# Shaping a minibinder for a Ruegeria NUDIX domain protein

The target is a NUDIX domain protein from Ruegeria, possibly one domain of a longer chain.

Target sequence: MKNAGLSPDILSETGAFPVLPQSAALCYRLRRGVPEILLITTRGSGRWIIPKGRMIDGLSGAETAAQEAWEEAGVTGCCETRSIGQFSFDKHHRDLGRVTCVVDVYPLLVAKTADRFPEVAERRRRWMLPEKAAQAVSIGGLSGLLRSNALNPH

The site includes an N-terminal stretch from Gly5 to Pro21, strand residues Gln86 to Asp90, Thr100 and Val102, and a helix beginning around Gly140.

The 87-residue starting minibinder: MRSNIYVLPGGALEKRYVIPASEVEAEKAKVANIFRAHGFRRSPEDPDRFSDPDYEITIRVTRLMDENGNPVVLVRLTLERRRRRRQ

Folding the sequences together gives this model.
Amino acid sequence: MKNAGLSPDILSETGAFPVLPQSAALCYRLRRGVPEILLITTRGSGRWIIPKGRMIDGLSGAETAAQEAWEEAGVTGCCETRSIGQFSFDKHHRDLGRVTCVVDVYPLLVAKTADRFPEVAERRRRWMLPEKAAQAVSIGGLSGLLRSNALNPH
Amino acid sequence: MRSNIYVLPGGALEKRYVIPASEVEAEKAKVANIFRAHGFRRSPEDPDRFSDPDYEITIRVTRLMDENGNPVVLVRLTLERRRRRRQ
Repeated sequence: MKNAGLSPDILSETGAFPVLPQSAALCYRLRRGVPEILLITTRGSGRWIIPKGRMIDGLSGAETAAQEAWEEAGVTGCCETRSIGQFSFDKHHRDLGRVTCVVDVYPLLVAKTADRFPEVAERRRRWMLPEKAAQAVSIGGLSGLLRSNALNPH
Repeated sequence: MRSNIYVLPGGALEKRYVIPASEVEAEKAKVANIFRAHGFRRSPEDPDRFSDPDYEITIRVTRLMDENGNPVVLVRLTLERRRRRRQ
């Protein structure tokens, strides 16, 4: 017999850890047609990464990415609505234990850079050529994405 | 409690999880057996889509790299109500 409506029991747990979605902004600028990528440091360990965070209620992935770019890096600009790729990392979540974060990455062409922004006291930021950015980041999946010419214009 | 199931716009349910890329075909076979055990039949047009009279389940996979640079796959199993037929 059937069940009325959608039932989660056919989707019973099959994975090892919960997946938390995140969005990231691949902030870039063009200097004589050459892209440079804006990296920021993580809080605490100071490792190079791109602005990212958990999904914000009511915002799309691209809108979340743009908001994180402002809060963490002090930049605004034109954020693409389509993701160019994804990477993952594992972390400890206070309530869920071990989780895998899957991060959608959205290019953001920077139009403005501010000297004051929400996390300015906690973050360093640096413009780097794509190969240097790929070498600098500690997350292998992000490094691979940065090497893939994802910002190559048509 | 683990929560791998999401409610999408429109009311569809979606389970999301990550596996090593080498395990993707075994995982597809495993979930296909589960779907058939619940009365779903595989689509002749799309081997990753399954249906019964009321619902459709779709397997979607996305390849990515984890933090160590190892190939992994994000699996999404989407359960949604079938569109009403038009004749």

All structures and binding outcomes here are computed predictions, and none comes from an assay. Each step mutates the incumbent, the best design so far. Residues belong to the binder unless marked as the target's.

## Step 1: Arg16Ile/Ile34Phe/Met65Val

With Arg16Ile/Ile34Phe/Met65Val, is binding tightened or loosened?

Result: Greatly loosened, by the prediction. Originally, Arg16 rests against target Val19, Ile34 grazes target Ile10, and Met65 shares a backbone hydrogen bond with target Ser88. The variant cannot be placed reliably, and no single mutation can be blamed.

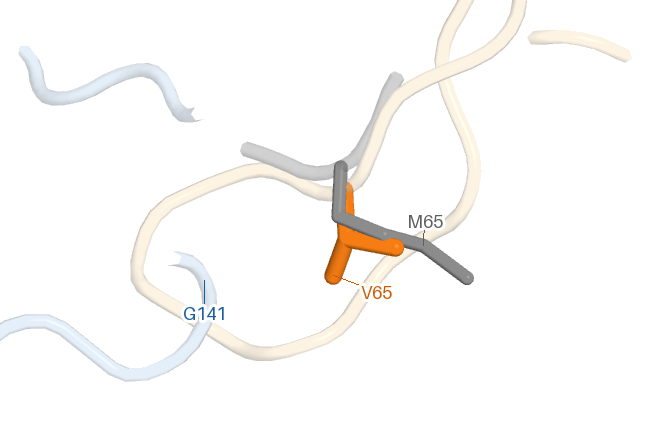
Met65Val near target Gly141, with the old side chain gray, the new one orange and target residues blue. The close-ups each come from a single predicted structure, whose polar contacts are dashed; a bond that most other predictions lack is treated as absent in the text.

## Step 2: Asn4Ala/Glu67Arg/Leu74Gly

Is the interaction likely to be reinforced by Asn4Ala/Glu67Arg/Leu74Gly?

Result: No, it is predicted to be badly undermined. The original residues touch target Pro18, Phe89 and Val102, respectively; afterwards, no dependable complex emerges. Glycine may destabilize the strand, though its effect is not isolated.

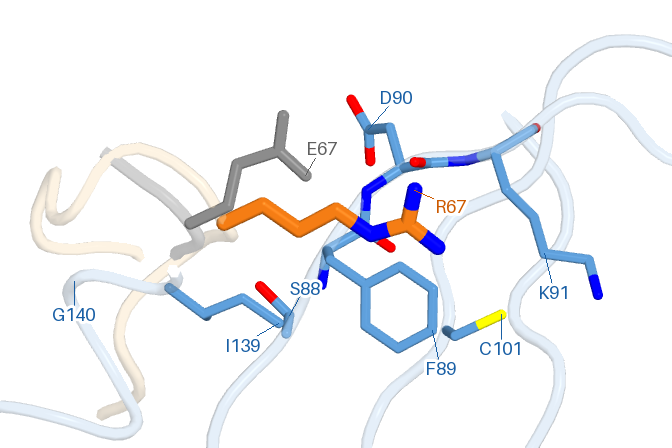
Glu67Arg overlaid on the earlier pose, near target Ser88, Phe89 and Asp90.

## Step 3: Arg2Ala/Leu64Glu/Met65Ile

Is Arg2Ala/Leu64Glu/Met65Ile harmful or helpful to the complex?

Result: Very harmful, as modelled, leaving the binder's placement uncertain. Leu64 lies against target Gln86, Phe87 and Ser88, where burying a charge could be costly, but the accompanying mutations may contribute.

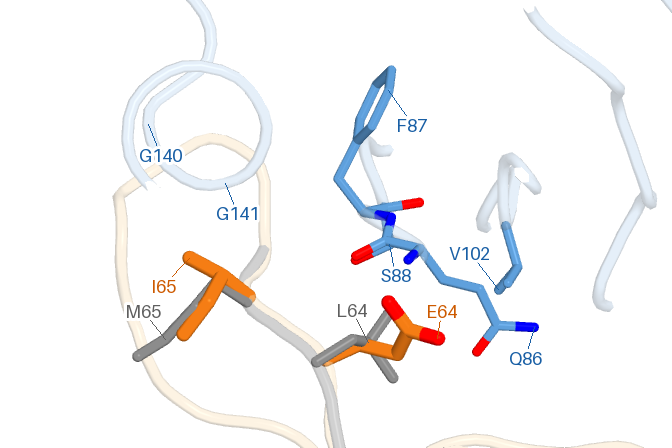
Leu64Glu/Met65Ile overlaid on the earlier pose, near target Gln86, Phe87 and Ser88.

## Step 4: Arg2Ala

Does Arg2Ala alone tighten or loosen binding?

Result: Neither, the prediction suggests. Loop residue Arg2 has no lasting partner, while alanine meets target Leu96 without evident benefit. This points to the other two mutations in step 3.

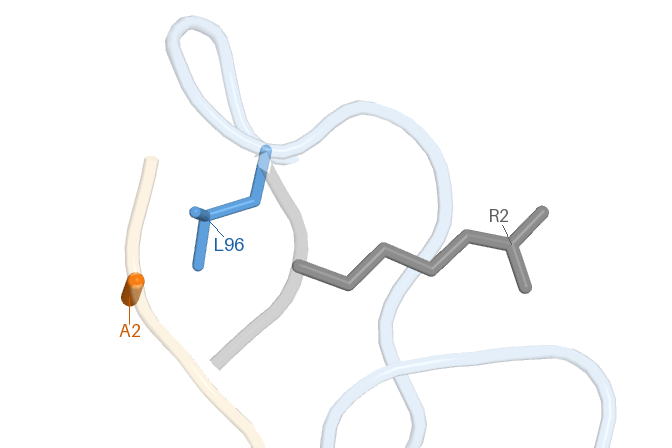
Arg2Ala near target Leu96, with the old binder overlaid on the new pose.

## Step 5: Ile57Phe/Leu74Arg/Arg81Glu

Is Ile57Phe/Leu74Arg/Arg81Glu likely to reinforce the interaction?

Result: No, severe weakening is expected. Ile57 and Leu74 contact target Ile10 and Val102, respectively, and Arg81 skims target Leu6. The variant finds no convincing arrangement, perhaps because added bulk or charge disrupts these nonpolar contacts.

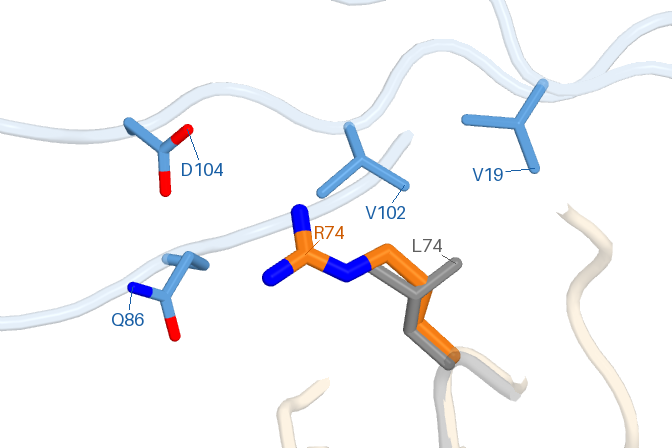
Leu74Arg near target Val19, Gln86, Val102 and Asp104.

## Step 6: Met65Tyr

Does Met65Tyr harm or help the complex?

Result: Neither; it is computed to be roughly neutral. Tyrosine keeps the backbone bond to target Ser88, which needs no particular side chain. Nearby, Glu67 now sits close to the similarly negative target Asp90.

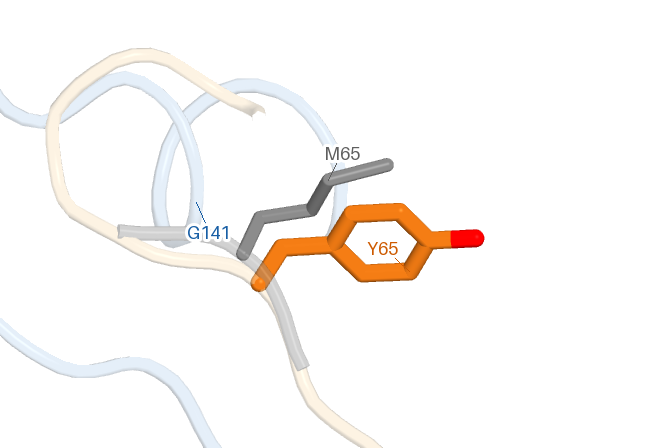
Met65Tyr near target Gly141.

## Step 7: His38Trp

With His38Trp, is binding tightened or loosened?

Result: Loosened, according to the model. Helix residue His38 leans on target Ile10, and the larger tryptophan also reaches target Ala4 and Gly5. These added contacts do not explain the loss.

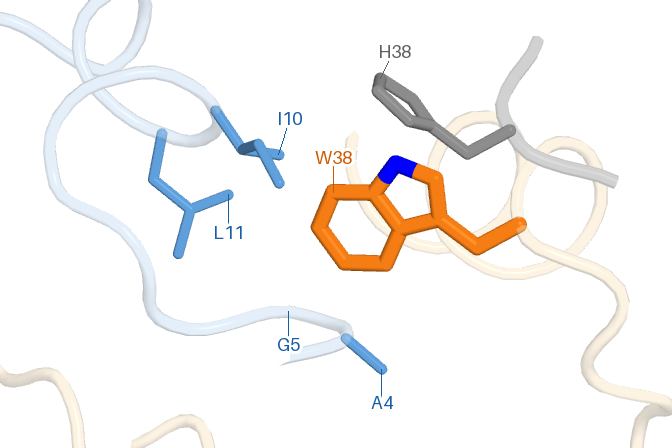
His38Trp near target Ala4, Gly5 and Ile10.

## Step 8: Asp66Leu

Is the interaction likely to be reinforced by Asp66Leu?

Result: No, it is predicted to suffer greatly. Asp66 bonds to target Gly141 backbone to backbone, whereas the leucine variant cannot be positioned with confidence. Aspartate may support the local shape at this strand's end.

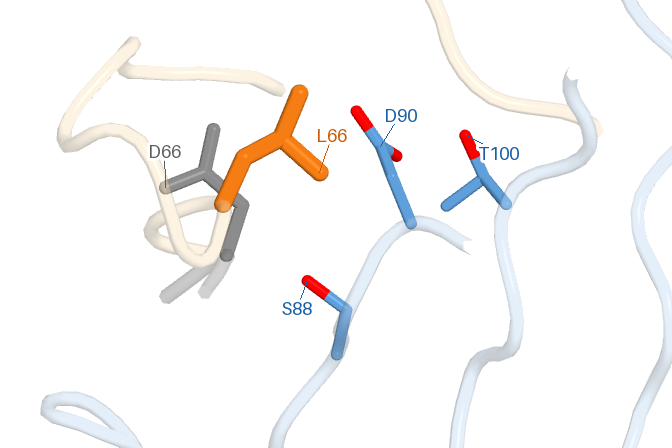
Asp66Leu near target Ser88, Asp90 and Thr100.

## Step 9: Tyr6Lys/Leu13Ala/Thr62Ile

Is Tyr6Lys/Leu13Ala/Thr62Ile harmful or helpful?

Result: Roughly neutral, as modelled. Lysine loses Tyr6's hydrogen bond to the target Val19 backbone and its contact with target Pro21. Positions 13 and 62 stay peripheral. Tyr6 seems dispensable, unless the other mutations compensate.

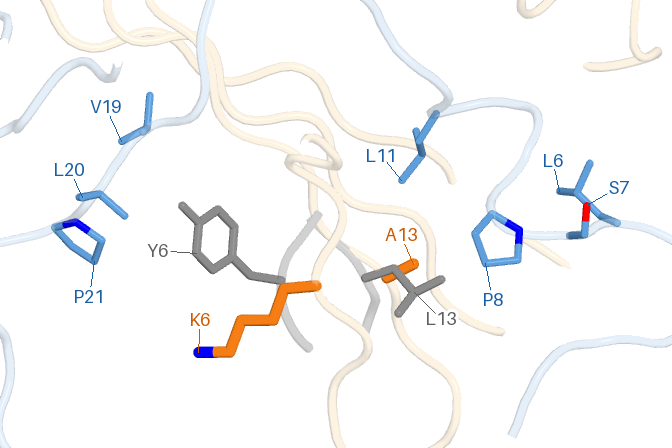
Tyr6Lys/Leu13Ala near target Leu6, Leu11, Val19 and Pro21.

## Step 10: Asp66Gln

Does Asp66Gln tighten or loosen binding?

Result: Predicted binding loosens sharply. The arrangement that bonds Asp66 to target Gly141 gives way to an uncertain one. Since glutamine fares like leucine, polarity alone appears insufficient; aspartate's shortness or charge may matter.

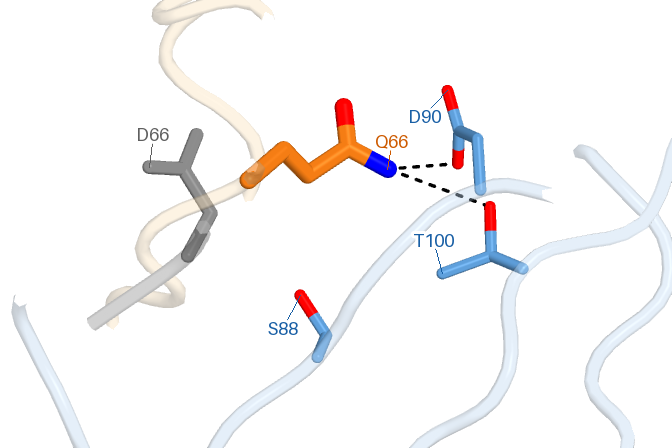
Asp66Gln near target Ser88, Asp90 and Thr100.

## Step 11: Glu67Asp

Is Glu67Asp likely to reinforce the interaction?

Result: No, it is expected to undermine it. Both acids contact target Phe89 and bond to the backbones of target Ser88, Asp90 and Gly140. The shorter one holds its negative charge close to target Asp90, suggesting repulsion.

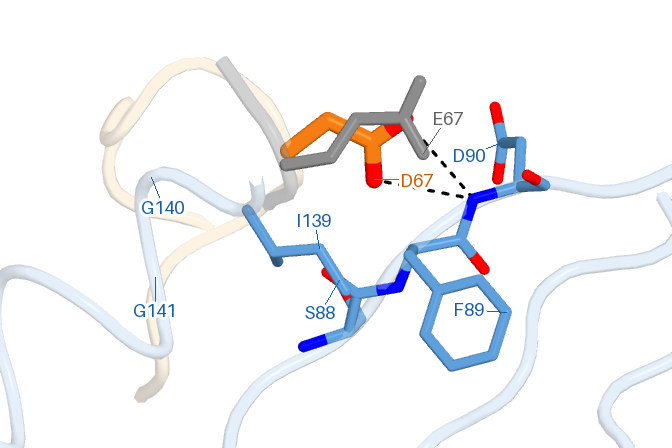
Glu67Asp near target Ser88, Phe89, Asp90 and Gly140.

## Step 12: Tyr6Ile/Leu64Val/Glu80Phe

Does Tyr6Ile/Leu64Val/Glu80Phe harm or help the complex?

Result: It harms the modelled complex, so the starting design remains the incumbent. Position 6 loses its contacts, Val64 retains leucine's partners, and position 80 stays unengaged. Step 9 tolerates a similar loss, leaving the cause unclear.

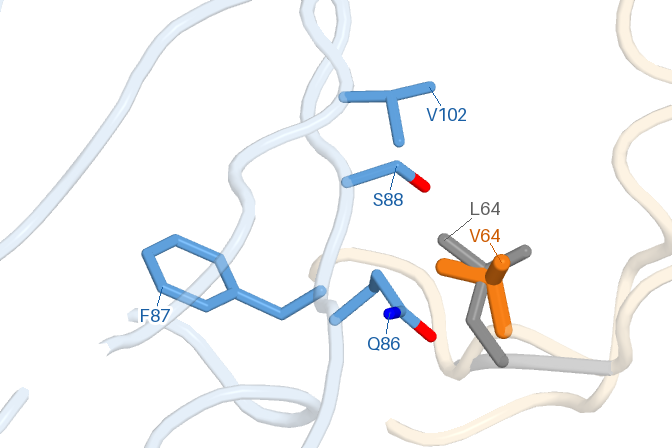
Leu64Val near target Gln86, Phe87 and Ser88.

## Step 13: Glu67Gln

With Glu67Gln, is binding tightened or loosened?

Result: Tightened, by the prediction, and this becomes the incumbent. Glutamine preserves the loop's hydrogen bonds and contact with target Phe89. It offers glutamate's length without its charge, plausibly easing repulsion from target Asp90, consistent with aspartate's poorer showing.

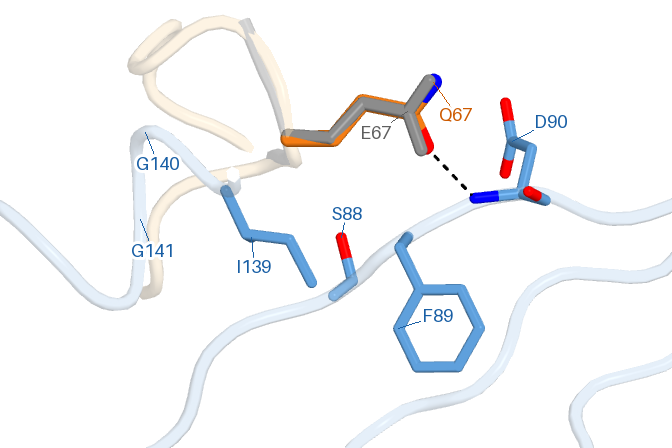
Glu67Gln near target Ser88, Phe89, Asp90 and Gly140.

## Step 14: Asn4Leu

Is the interaction likely to be reinforced by Asn4Leu?

Result: Yes, reinforcement is predicted, and Leu4 joins Gln67 in the incumbent. Both side chains touch target Pro18, but leucine probably suits that nonpolar ring better. Elsewhere, Met1 gains contact with target Ala16, and Leu13 with target Asn3.

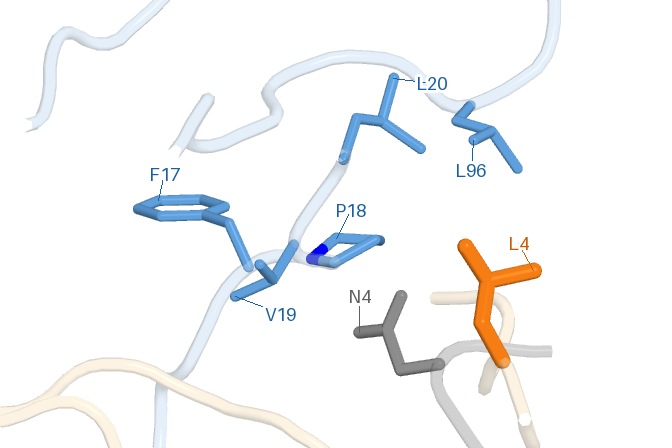
Asn4Leu near target Phe17, Pro18 and Leu20.

## Step 15: Met1Gly/Ser3Pro/Leu77Asn

Is Met1Gly/Ser3Pro/Leu77Asn harmful or helpful?

Result: Helpful, as computed; the incumbent takes all three. Position 77 trades packing against target Leu11 for a hydrogen bond to target Thr14. Gly1 gives up methionine's contacts with target Ala16 and Phe17, and Pro3 brushes target Ser12.

Elsewhere, His38 gains a hydrogen bond to target Glu13, Ile5 meets target Pro8, and Leu79 reaches target Leu11, while Leu13 leaves target Asn3. A better fit around the target's helix is plausible, but no mutation can be credited alone.

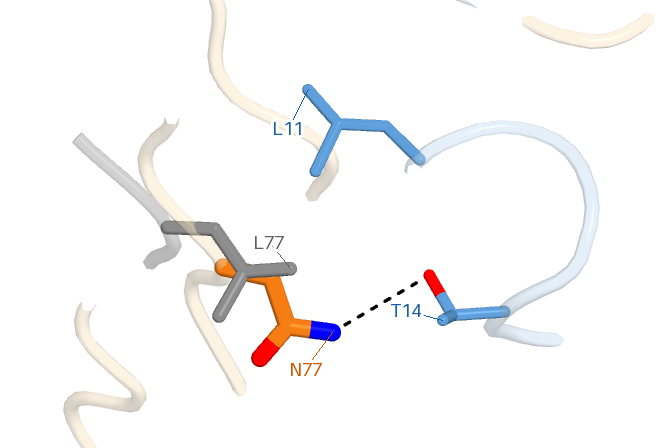
Leu77Asn near target Leu11 and Thr14.

## Step 16: Ile34Tyr/His38Ile/Asp66His

Does Ile34Tyr/His38Ile/Asp66His tighten or loosen binding?

Result: Modelled binding loosens greatly. Tyr34 and Ile38 touch target Ile10, but both positions lose target Glu13. His66 bonds to target Ser88 and Asp90 instead of Gly141, and other contacts with target Ile10 and Thr14 disappear. Earlier steps make replacing Asp66 a suspect, though not the only one.

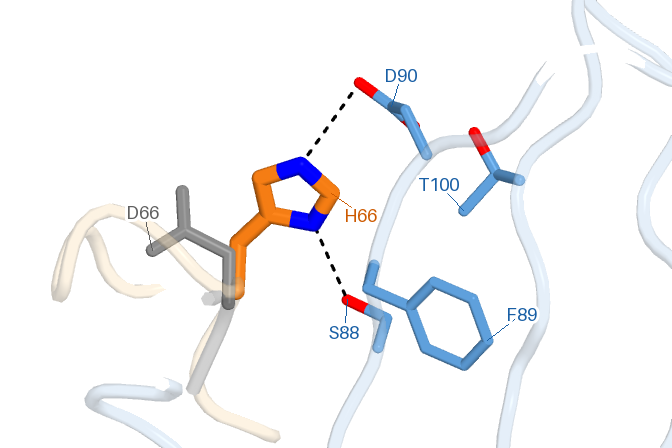
Asp66His near target Ser88, Phe89 and Asp90.

## Step 17: Lys15Asn

Is Lys15Asn likely to reinforce the interaction?

Result: No, little change is predicted, and the incumbent stands. Lys15 already contacts target Leu11 and bonds to the target Thr14 backbone. Asparagine adds hydrogen bonds to both, perhaps merely replacing bonds to water.

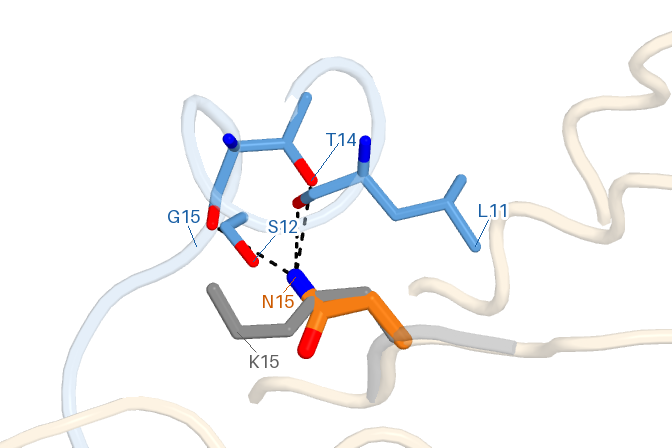
Lys15Asn near target Leu11 and Thr14.

## What this target wants from a binder

The best design carries Met1Gly/Ser3Pro/Asn4Leu/Glu67Gln/Leu77Asn. It is predicted to bind far better than the start, with a confidently modelled interface.

Final sequence: GRPLIYVLPGGALEKRYVIPASEVEAEKAKVANIFRAHGFRRSPEDPDRFSDPDYEITIRVTRLMDQNGNPVVLVRNTLERRRRRRQ

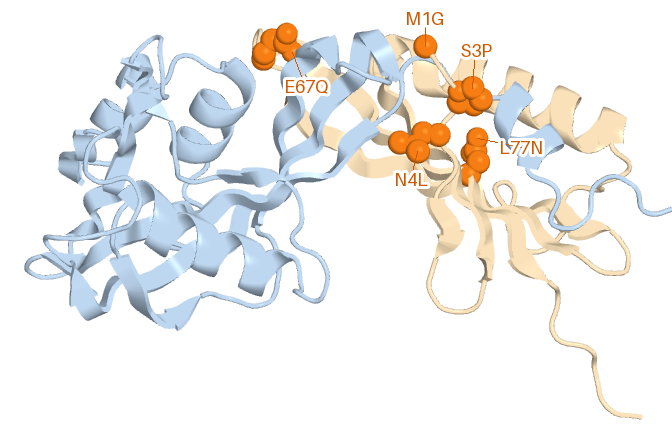
The final complex, with the target pale blue, the binder pale orange and mutated side chains as orange spheres.

Around target Ser88, Gly140 and Gly141, the predictions favor backbone hydrogen bonds from binder positions 65 to 67. Position 65 accepts methionine or tyrosine, 66 prefers aspartate, and 67 does best with neutral glutamine beside target Asp90. Nearby, Leu64 and Leu74 seem worth keeping, although neither is mutated alone.

Along the target's N-terminal stretch, they favor nonpolar Leu4 against target Pro18. Phe35, Phe40 and Ile57 surround target Ile10, while Ile5 and Leu79 cover target Leu11. His38 and Asn77 supply hydrogen bonds to target Glu13 and Thr14, respectively, though Asn77's individual value is unknown.

The predictions discourage an acid at 67, tryptophan at 38 and replacing Asp66. They also caution against judging by contacts alone: extra ones may bring nothing, and a residue that bonds through its backbone can still depend on its side chain.